The binder, a nanobody, covered a helical surface of an HPt domain-containing protein from Bacteroidota, where leucine, methionine and alanine side chains lay among polar and charged ones. All structures and outcomes below came from computational prediction, and none was confirmed by experiment.

Target sequence: MDDKNNLIDLTYLNEISDGSNELIHDLIHLFFVQIPEYQAALNDLHDKKDWFNLGRMAHKAKAAILMVGMQELAQELKKLEENAKEEKNIHEYKEIIVKFVRDSNAAIKELQEIKNKL

Starting binder sequence: QVQLQESGGGLVQAGGSLRLSCAASGSIDSILFTGWYRQAPGKEREFVAAIIALGGLSYRDSVKGRFTISRDNAKNTVYLQMNSLKPEDTAVYYCAALALSGDTLRLYWGQGTQVTVSS

Modelled complex:
Amino acid sequence: MDDKNNLIDLTYLNEISDGSNELIHDLIHLFFVQIPEYQAALNDLHDKKDWFNLGRMAHKAKAAILMVGMQELAQELKKLEENAKEEKNIHEYKEIIVKFVRDSNAAIKELQEIKNKL
Amino acid sequence: QVQLQESGGGLVQAGGSLRLSCAASGSIDSILFTGWYRQAPGKEREFVAAIIALGGLSYRDSVKGRFTISRDNAKNTVYLQMNSLKPEDTAVYYCAALALSGDTLRLYWGQGTQVTVSS
């Protein structure tokens, strides 16, 4: 299960699934369900200037991104999480959210290809 | 750190029911996943059921329709309701939680609770 995808690293998914095809399929499906919800919530919280909850949502999005091995995007979400809790560097938040939306959409496409080959 | 404490195991006749509990404490806001695994003597540990942040559910095919996982947020406790139990469900049942530890994910385990289903 080692396809050459630019964004996805399956190390964590394989570790927690522990050989269960049912679990790995469900975790990938959950990623498909959760990512659009995180995208919508991050944009909405940013539009409302709800920085405290924006940081909390960035924390949850970071965890999902880490599960699929997207380390660089996870570091951007960590920056958003930490800065939003202190209301620092607010002008940078939108750029991080835009990058999250773009890269997580690409990740969904890669995960669909991986799932189809399982 | 996350700490997990299971309870509710025991001896039951085939066809009976048990409810397992997994109480979580510590850094519980960082938990993404709480699940049940089981291990019978001489077998590898296997996944049973999980509840994931935002409410997603997953079940091993062999327990679908018989087992139900649920969560009580006020008690930070996850339950596994096990109905129509069969002798092949006999195992030590472990609660596990996937949570952030710094910048990495870590899977935390309880000590296990014995479930024995007699014929």

Numbering ran sequentially along each chain, without an antibody scheme. Each step edited the best binder so far, called the parent sequence, and was compared with it.

## Step 1: positions 33 and 54

Lysine went in place of Phe33 in CDR1, which touched target Leu23 and Leu27, and tyrosine in place of Leu54 in CDR2, which touched target Gln34 and Tyr38. With these edits, the binder was predicted to hold the target less firmly. No reliable pose emerged. A charge against two leucines may have been costly, but neither edit was isolated.

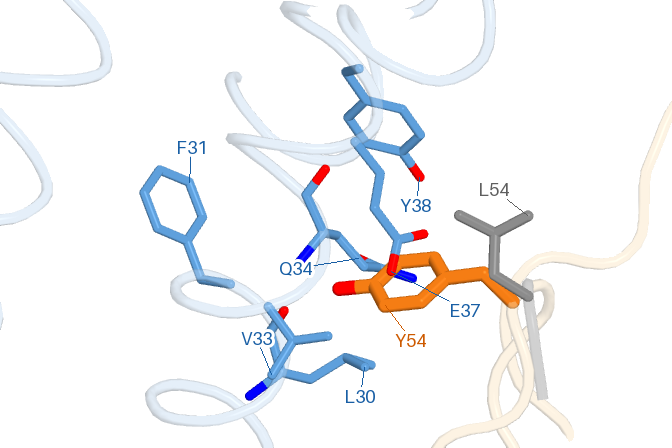
Tyrosine in place of Leu54, overlaid on the earlier pose near target Gln34 and Tyr38 (old side chain gray, new orange, target blue). Each close-up shows one of several predicted models, with close polar atoms joined by dashes; only those that persist from model to model count as bonds in the text.

## Step 2: position 32

Glutamine went in place of Leu32, a CDR1 residue resting on target Ala63. Introducing it raised predicted binding, and the variant became the parent sequence. Gln32 still met Ala63, but the pose shifted, bringing binder Tyr37 against target Asp18 and binder Ala53 and Leu54 against target Leu30. The benefit may have come from this repositioning.

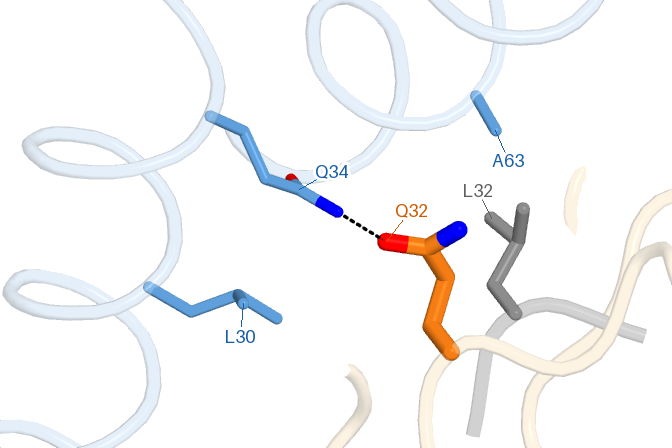
Glutamine in place of Leu32, near target Leu30, Gln34 and Ala63.

## Step 3: positions 32 and 107

Leucine returned in place of Gln32, beside target Ala63, and isoleucine went in place of Leu107 in CDR3, which touched target Ile16 and hydrogen-bonded through its backbone to Tyr12. The variant showed poorer predicted binding. Leu32 kept the Ala63 contact, whereas Ile107 lost the bond and only grazed Ile16. Either edit could have been responsible.

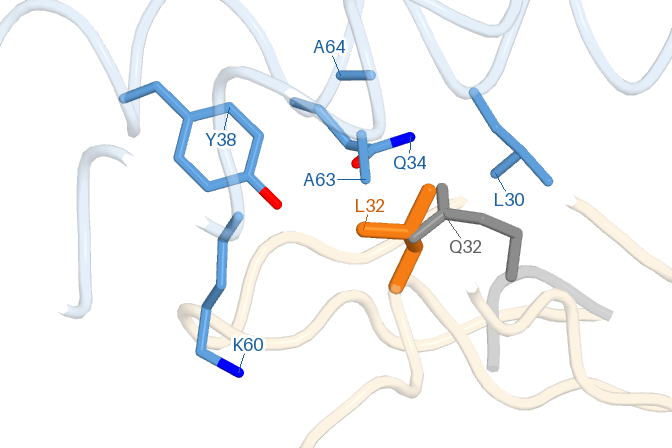
Leucine in place of Gln32, near target Lys60, Ala63 and Ala64.

## Step 4: position 33

Tyrosine went in place of Phe33, which lay against target Leu27. With this edit, the modelled binder held the target less firmly. The ring still met Leu27, but in the binder's framework Tyr37 lost its hydrogen bond to the target Ile16 backbone and Arg45 its salt bridge to target Asp18. The added hydroxyl probably suited this nonpolar patch poorly.

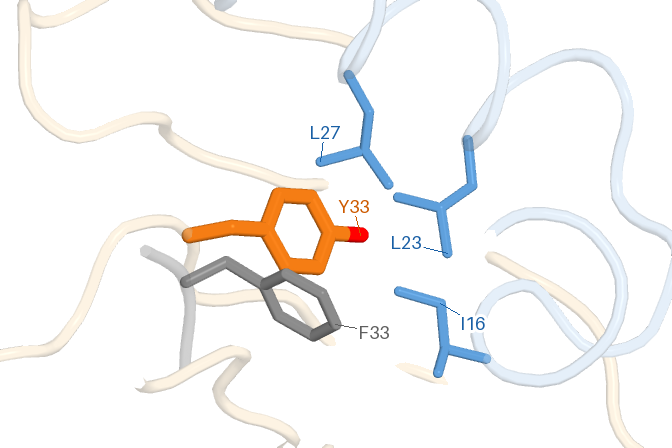
Tyrosine in place of Phe33, near target Ile16, Leu23 and Leu27.

## Step 5: positions 54 and 102

Valine went in place of Leu54, then touching target Leu30, and tyrosine in place of Gly102 in CDR3, which brushed target His59 and Lys62. Introducing the pair lowered predicted binding. Neither new residue made a lasting contact, and valine may have been too short to reach Leu30.

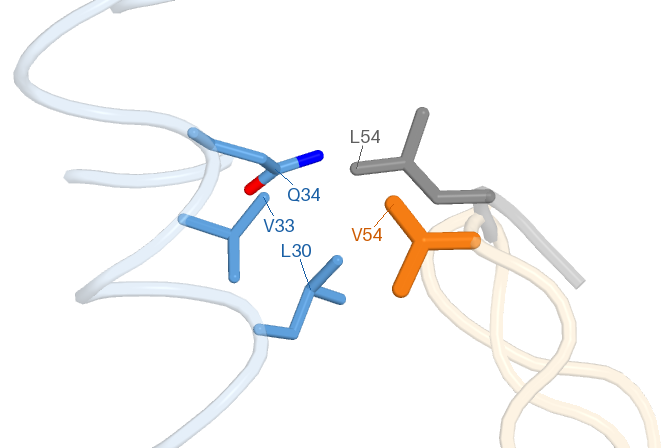
Valine in place of Leu54, near target Leu30, Val33 and Gln34.

## Step 6: position 100

Alanine went in place of Leu100, a CDR3 residue against target His59 and Ala63. The variant showed essentially unchanged predicted binding and was not kept. Ala100 lost both contacts, while binder Phe33 gained target Leu23 and binder Leu107 gained target Glu15. The leucine therefore seemed dispensable.

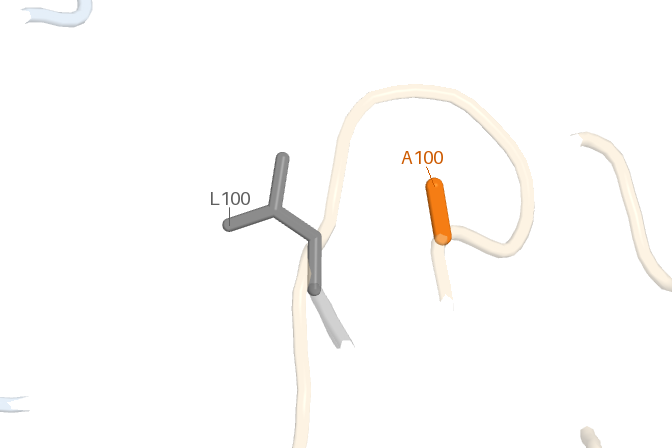
Alanine in place of Leu100, with the old binder overlaid on the new pose.

## Step 7: positions 105 and 107

Tyrosines went in place of Leu105, which touched target Tyr12, Leu66 and Met67, and Leu107, which touched target Ile16. Both backbones had hydrogen-bonded to Tyr12. With these edits, the binder was predicted to hold the target far less firmly. It could not be placed reliably, perhaps because the larger rings crowded this part of CDR3.

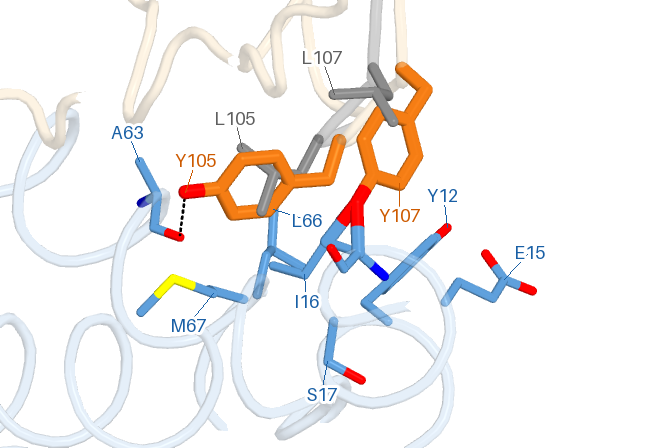
Tyrosines in place of Leu105 and Leu107, near target Tyr12, Ile16 and Met67.

## Step 8: position 58

Histidine went in place of Ser58, a CDR2 residue hydrogen-bonded to target Asp26. Introducing it lowered computed binding. His58 lay on target Leu30 and Val33 instead, while binder Arg45 and Phe47 lost contacts. The bulkier ring may have displaced the framework.

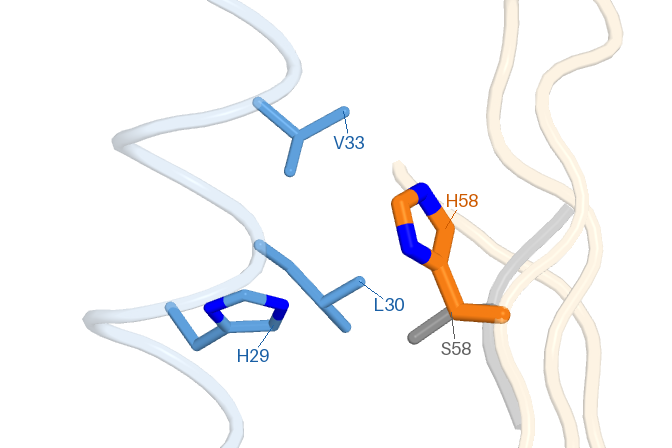
Histidine in place of Ser58, overlaid in the new pose near target Leu30 and Val33.

## Step 9: positions 58 and 100

Arginine went in place of Ser58, the partner of target Asp26, and tyrosine in place of Leu100, which touched target His59 and Ala63. The variant showed much poorer predicted binding. No dependable pose was available to explain this, although both edits added bulk at the interface.

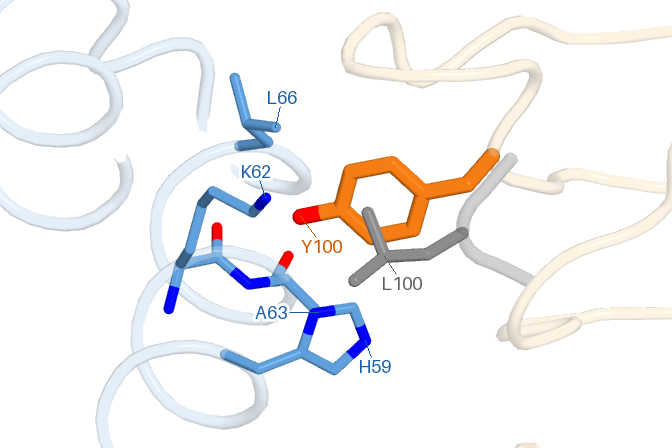
Tyrosine in place of Leu100, near target His59, Lys62 and Ala63.

## Step 10: positions 103 and 105

Glutamate went in place of Asp103 in CDR3, which formed salt bridges with target Lys62 and Lys78 near Glu81 and Glu82. Tryptophan went in place of Leu105, which touched target Tyr12, Leu66 and Met67. Introducing both sharply lowered predicted binding. The pose was uncertain, and together with step 7 this suggested, without proving, that position 105 tolerated aromatic rings poorly.

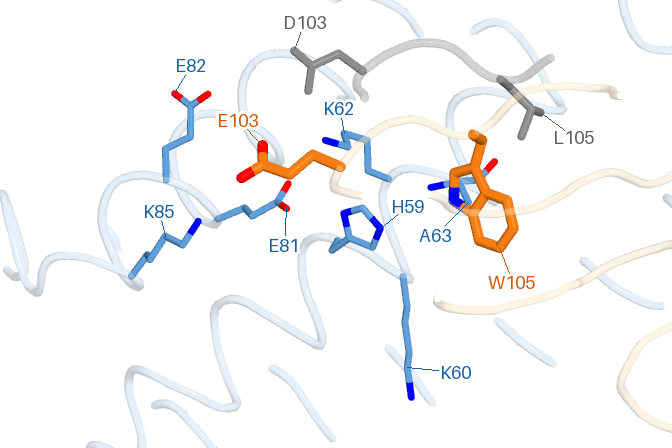
Glutamate in place of Asp103 and tryptophan in place of Leu105, overlaid on the earlier pose near target Lys62 and Glu81.

## Step 11: positions 30 and 58

Valine went in place of Ser30, a CDR1 residue without a stable contact, and threonine in place of Ser58, which bonded to target Asp26. With these edits, the modelled binder held the target far more firmly and became the parent sequence. Val30 met target Lys60, binder Asp29 hydrogen-bonded to target His59, and Thr58 had no steady partner. Better CDR1 packing plausibly outweighed lost framework contacts with target Asp18, though the edits were not separated.

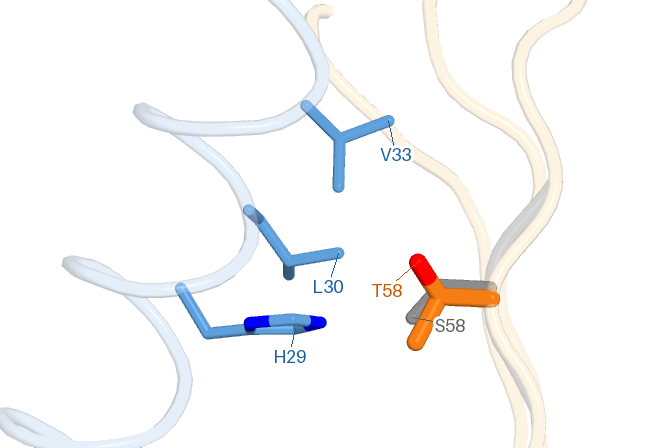
Threonine in place of Ser58, overlaid in the new pose near target His29, Leu30 and Val33.

## Step 12: positions 54 and 98

Valine went in place of Leu54, then without a steady partner, and glutamate in place of Leu98 in CDR3, which touched target Met67. The variant showed much poorer predicted binding. Val54 grazed target Leu30, and Glu98 left Met67 to hydrogen-bond with target Tyr12. That bond may not have repaid the cost of putting a charge in nonpolar surroundings.

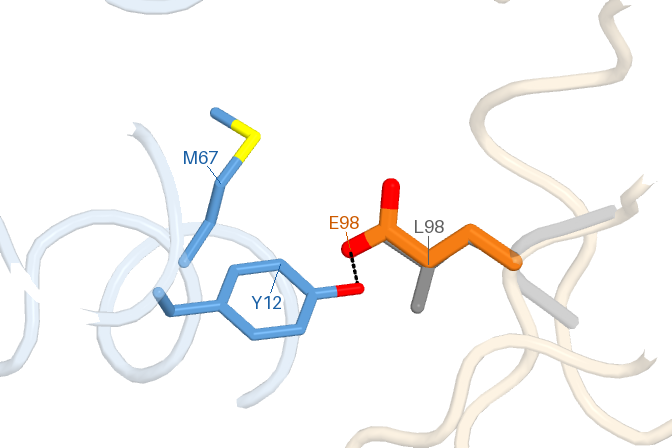
Glutamate in place of Leu98, overlaid in the new pose near target Tyr12 and Met67.

## Step 13: positions 32 and 56

Leucine went in place of Gln32, which touched target Ala63 and now hydrogen-bonded to Gln34, and serine in place of Gly56, a CDR2 residue lacking stable contacts. Introducing both left predicted binding about the same, and the parent sequence stood. Leu32 met target Ala63 and Ala64, while Ser56 bonded to target Glu37, possibly offsetting the lost hydrogen bond.

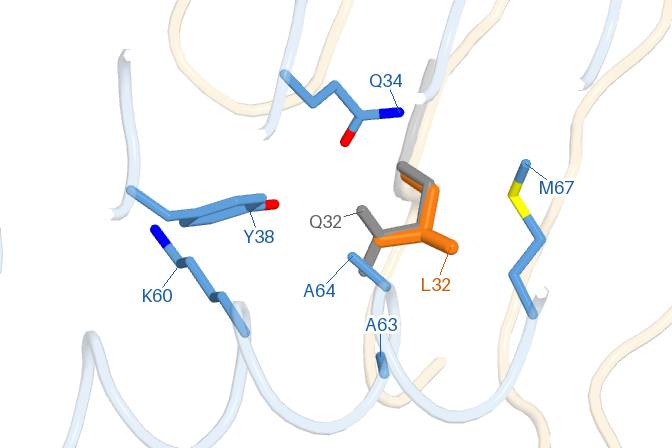
Leucine in place of Gln32, near target Gln34, Ala63 and Ala64.

## Step 14: positions 52 and 103

Leucine went in place of Ile52 in CDR2, which touched target Leu30, and asparagine in place of Asp103, by then without a steady partner. The variant showed better predicted binding and became the parent sequence. Leu52 spanned target Leu30, Val33 and Gln34, while Asn103 remained unengaged. Broader packing was a likely reason, although removing the charge could also have helped.

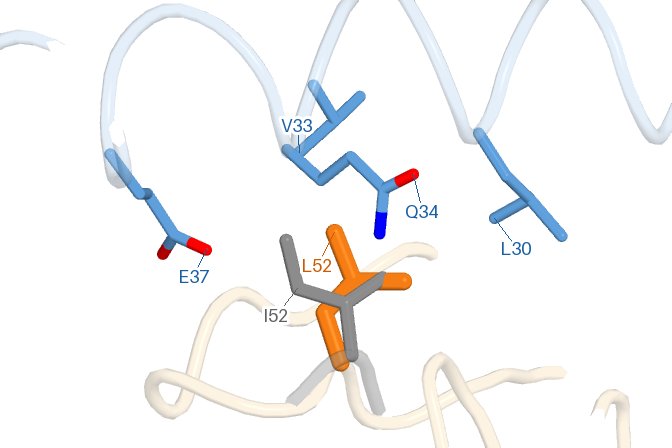
Leucine in place of Ile52, near target Leu30, Val33 and Gln34.

## Step 15: positions 50 and 56

In CDR2, lysine went in place of Ala50, which touched target Leu30, and arginine in place of Gly56, whose backbone bonded to target Glu37. With these edits, the binder was predicted to hold the target less firmly. Lys50 and Arg56 formed salt bridges with target Asp26 and Glu37, respectively, but binder Leu52 lost target Gln34. The bridges may not have compensated for stripping water from long, charged side chains.

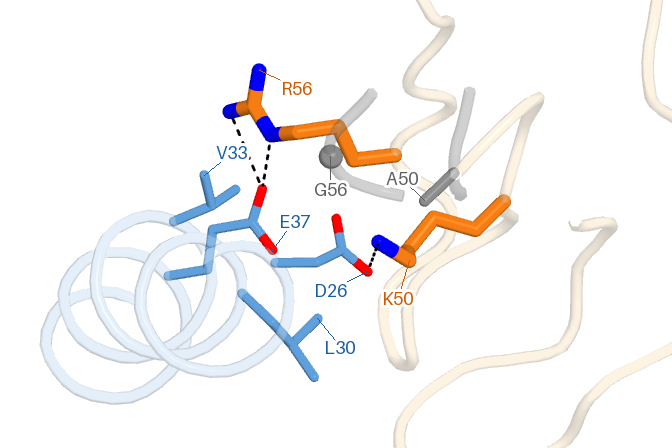
Lysine in place of Ala50 and arginine in place of Gly56, near target Asp26 and Glu37.

## Step 16: position 54

Isoleucine went in place of Leu54, now against target Glu37, Tyr38 and Met57. Introducing it lowered computed binding. Ile54 kept those partners and added target Gln34, but binder Gly56 lost its backbone bond to Glu37. Branching nearer the backbone may have distorted the loop.

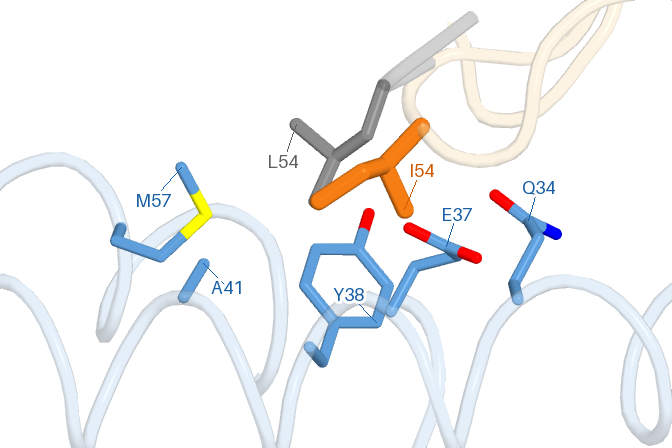
Isoleucine in place of Leu54, near target Glu37, Tyr38 and Met57.

## Step 17: positions 32 and 58

Tyrosine went in place of Gln32, which touched target Ala64 and hydrogen-bonded to Gln34, Tyr38 and the Lys60 backbone. Asparagine went in place of Thr58, which touched target His29. The variant showed much poorer predicted binding. In a shifted pose, Tyr32 rested on target Ala63, and Asn58 met target Leu23 and bonded to Asp26. Binder Val30, Leu52 and Gly56 lost contacts, probably compounding the loss of glutamine's bonds.

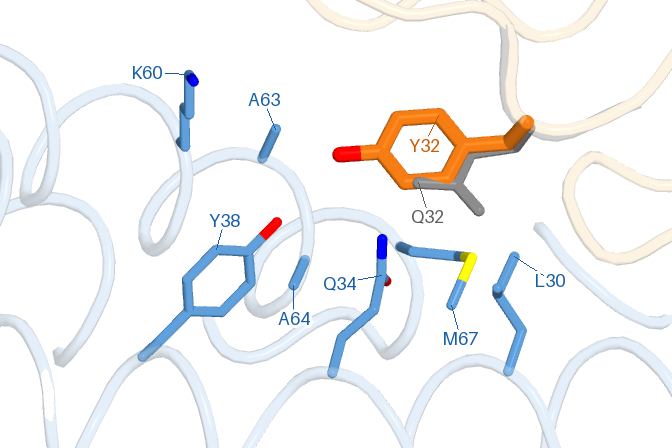
Tyrosine in place of Gln32, overlaid in the new pose near target Gln34, Tyr38 and Ala63.

## Step 18: positions 54 and 55

Histidine went in place of Leu54, which touched target Glu37, Tyr38 and Met57, and tyrosine in place of Gly55, which brushed target Glu37. With these edits, the modelled binder held the target less firmly. The pose moved, His54 disengaged, and Tyr55 covered target Asp26, His29, Leu30 and Val33. That packing apparently did not replace the contacts lost at position 54 and by binder Gln32.

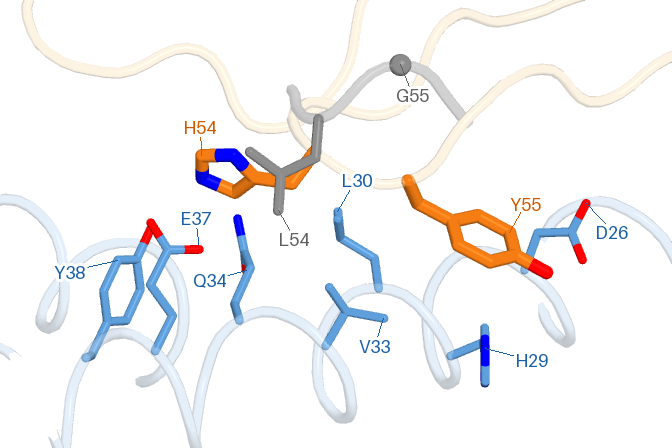
Histidine in place of Leu54 and tyrosine in place of Gly55, overlaid in the new pose near target Leu30 and Glu37.

## Final design and target preferences

The best design came from step 14 and was predicted to bind far better than the start. It carried Val30, Gln32, Leu52, Thr58 and Asn103.

Final binder sequence: QVQLQESGGGLVQAGGSLRLSCAASGSIDVIQFTGWYRQAPGKEREFVAAILALGGLTYRDSVKGRFTISRDNAKNTVYLQMNSLKPEDTAVYYCAALALSGNTLRLYWGQGTQVTVSS

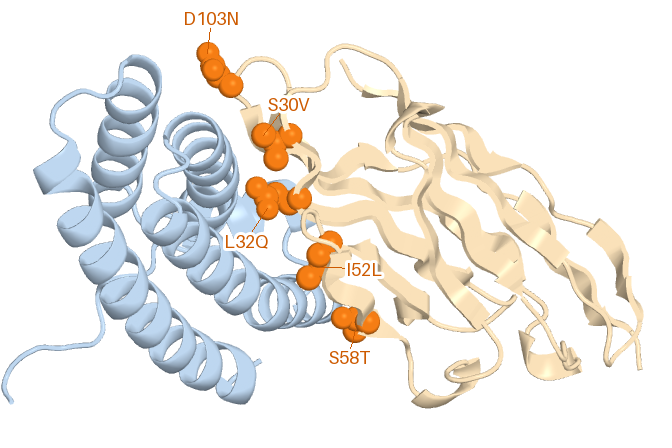
The final complex, with the target pale blue, the binder pale orange and side chains differing from the start as orange spheres.

The predictions favored an interface carried mainly by CDR1 and CDR2. In CDR1, this meant Asp29 against target His59, Val30 against target Lys60, a hydrogen-bonding glutamine at 32, and phenylalanine rather than tyrosine at 33, against target Leu27 and Leu30. In CDR2, it meant leucines at 52 and 54, spanning target Leu30 to Tyr38, with compact residues at 50, 55, 56 and 58. Binder Leu105 covered target Met67, and binder Tyr37, Leu107 and Trp109 gathered around target Leu23.

The predictions disfavored histidine at 58 and isoleucine at 54. Less certainly, because the edits were paired, they disfavored charges at 33, 50, 56, 58 and 98 and aromatic rings at 32, 54, 105 and 107. Overall, they favored well-fitted nonpolar side chains and preserved loop hydrogen bonds over added bulk or new salt bridges.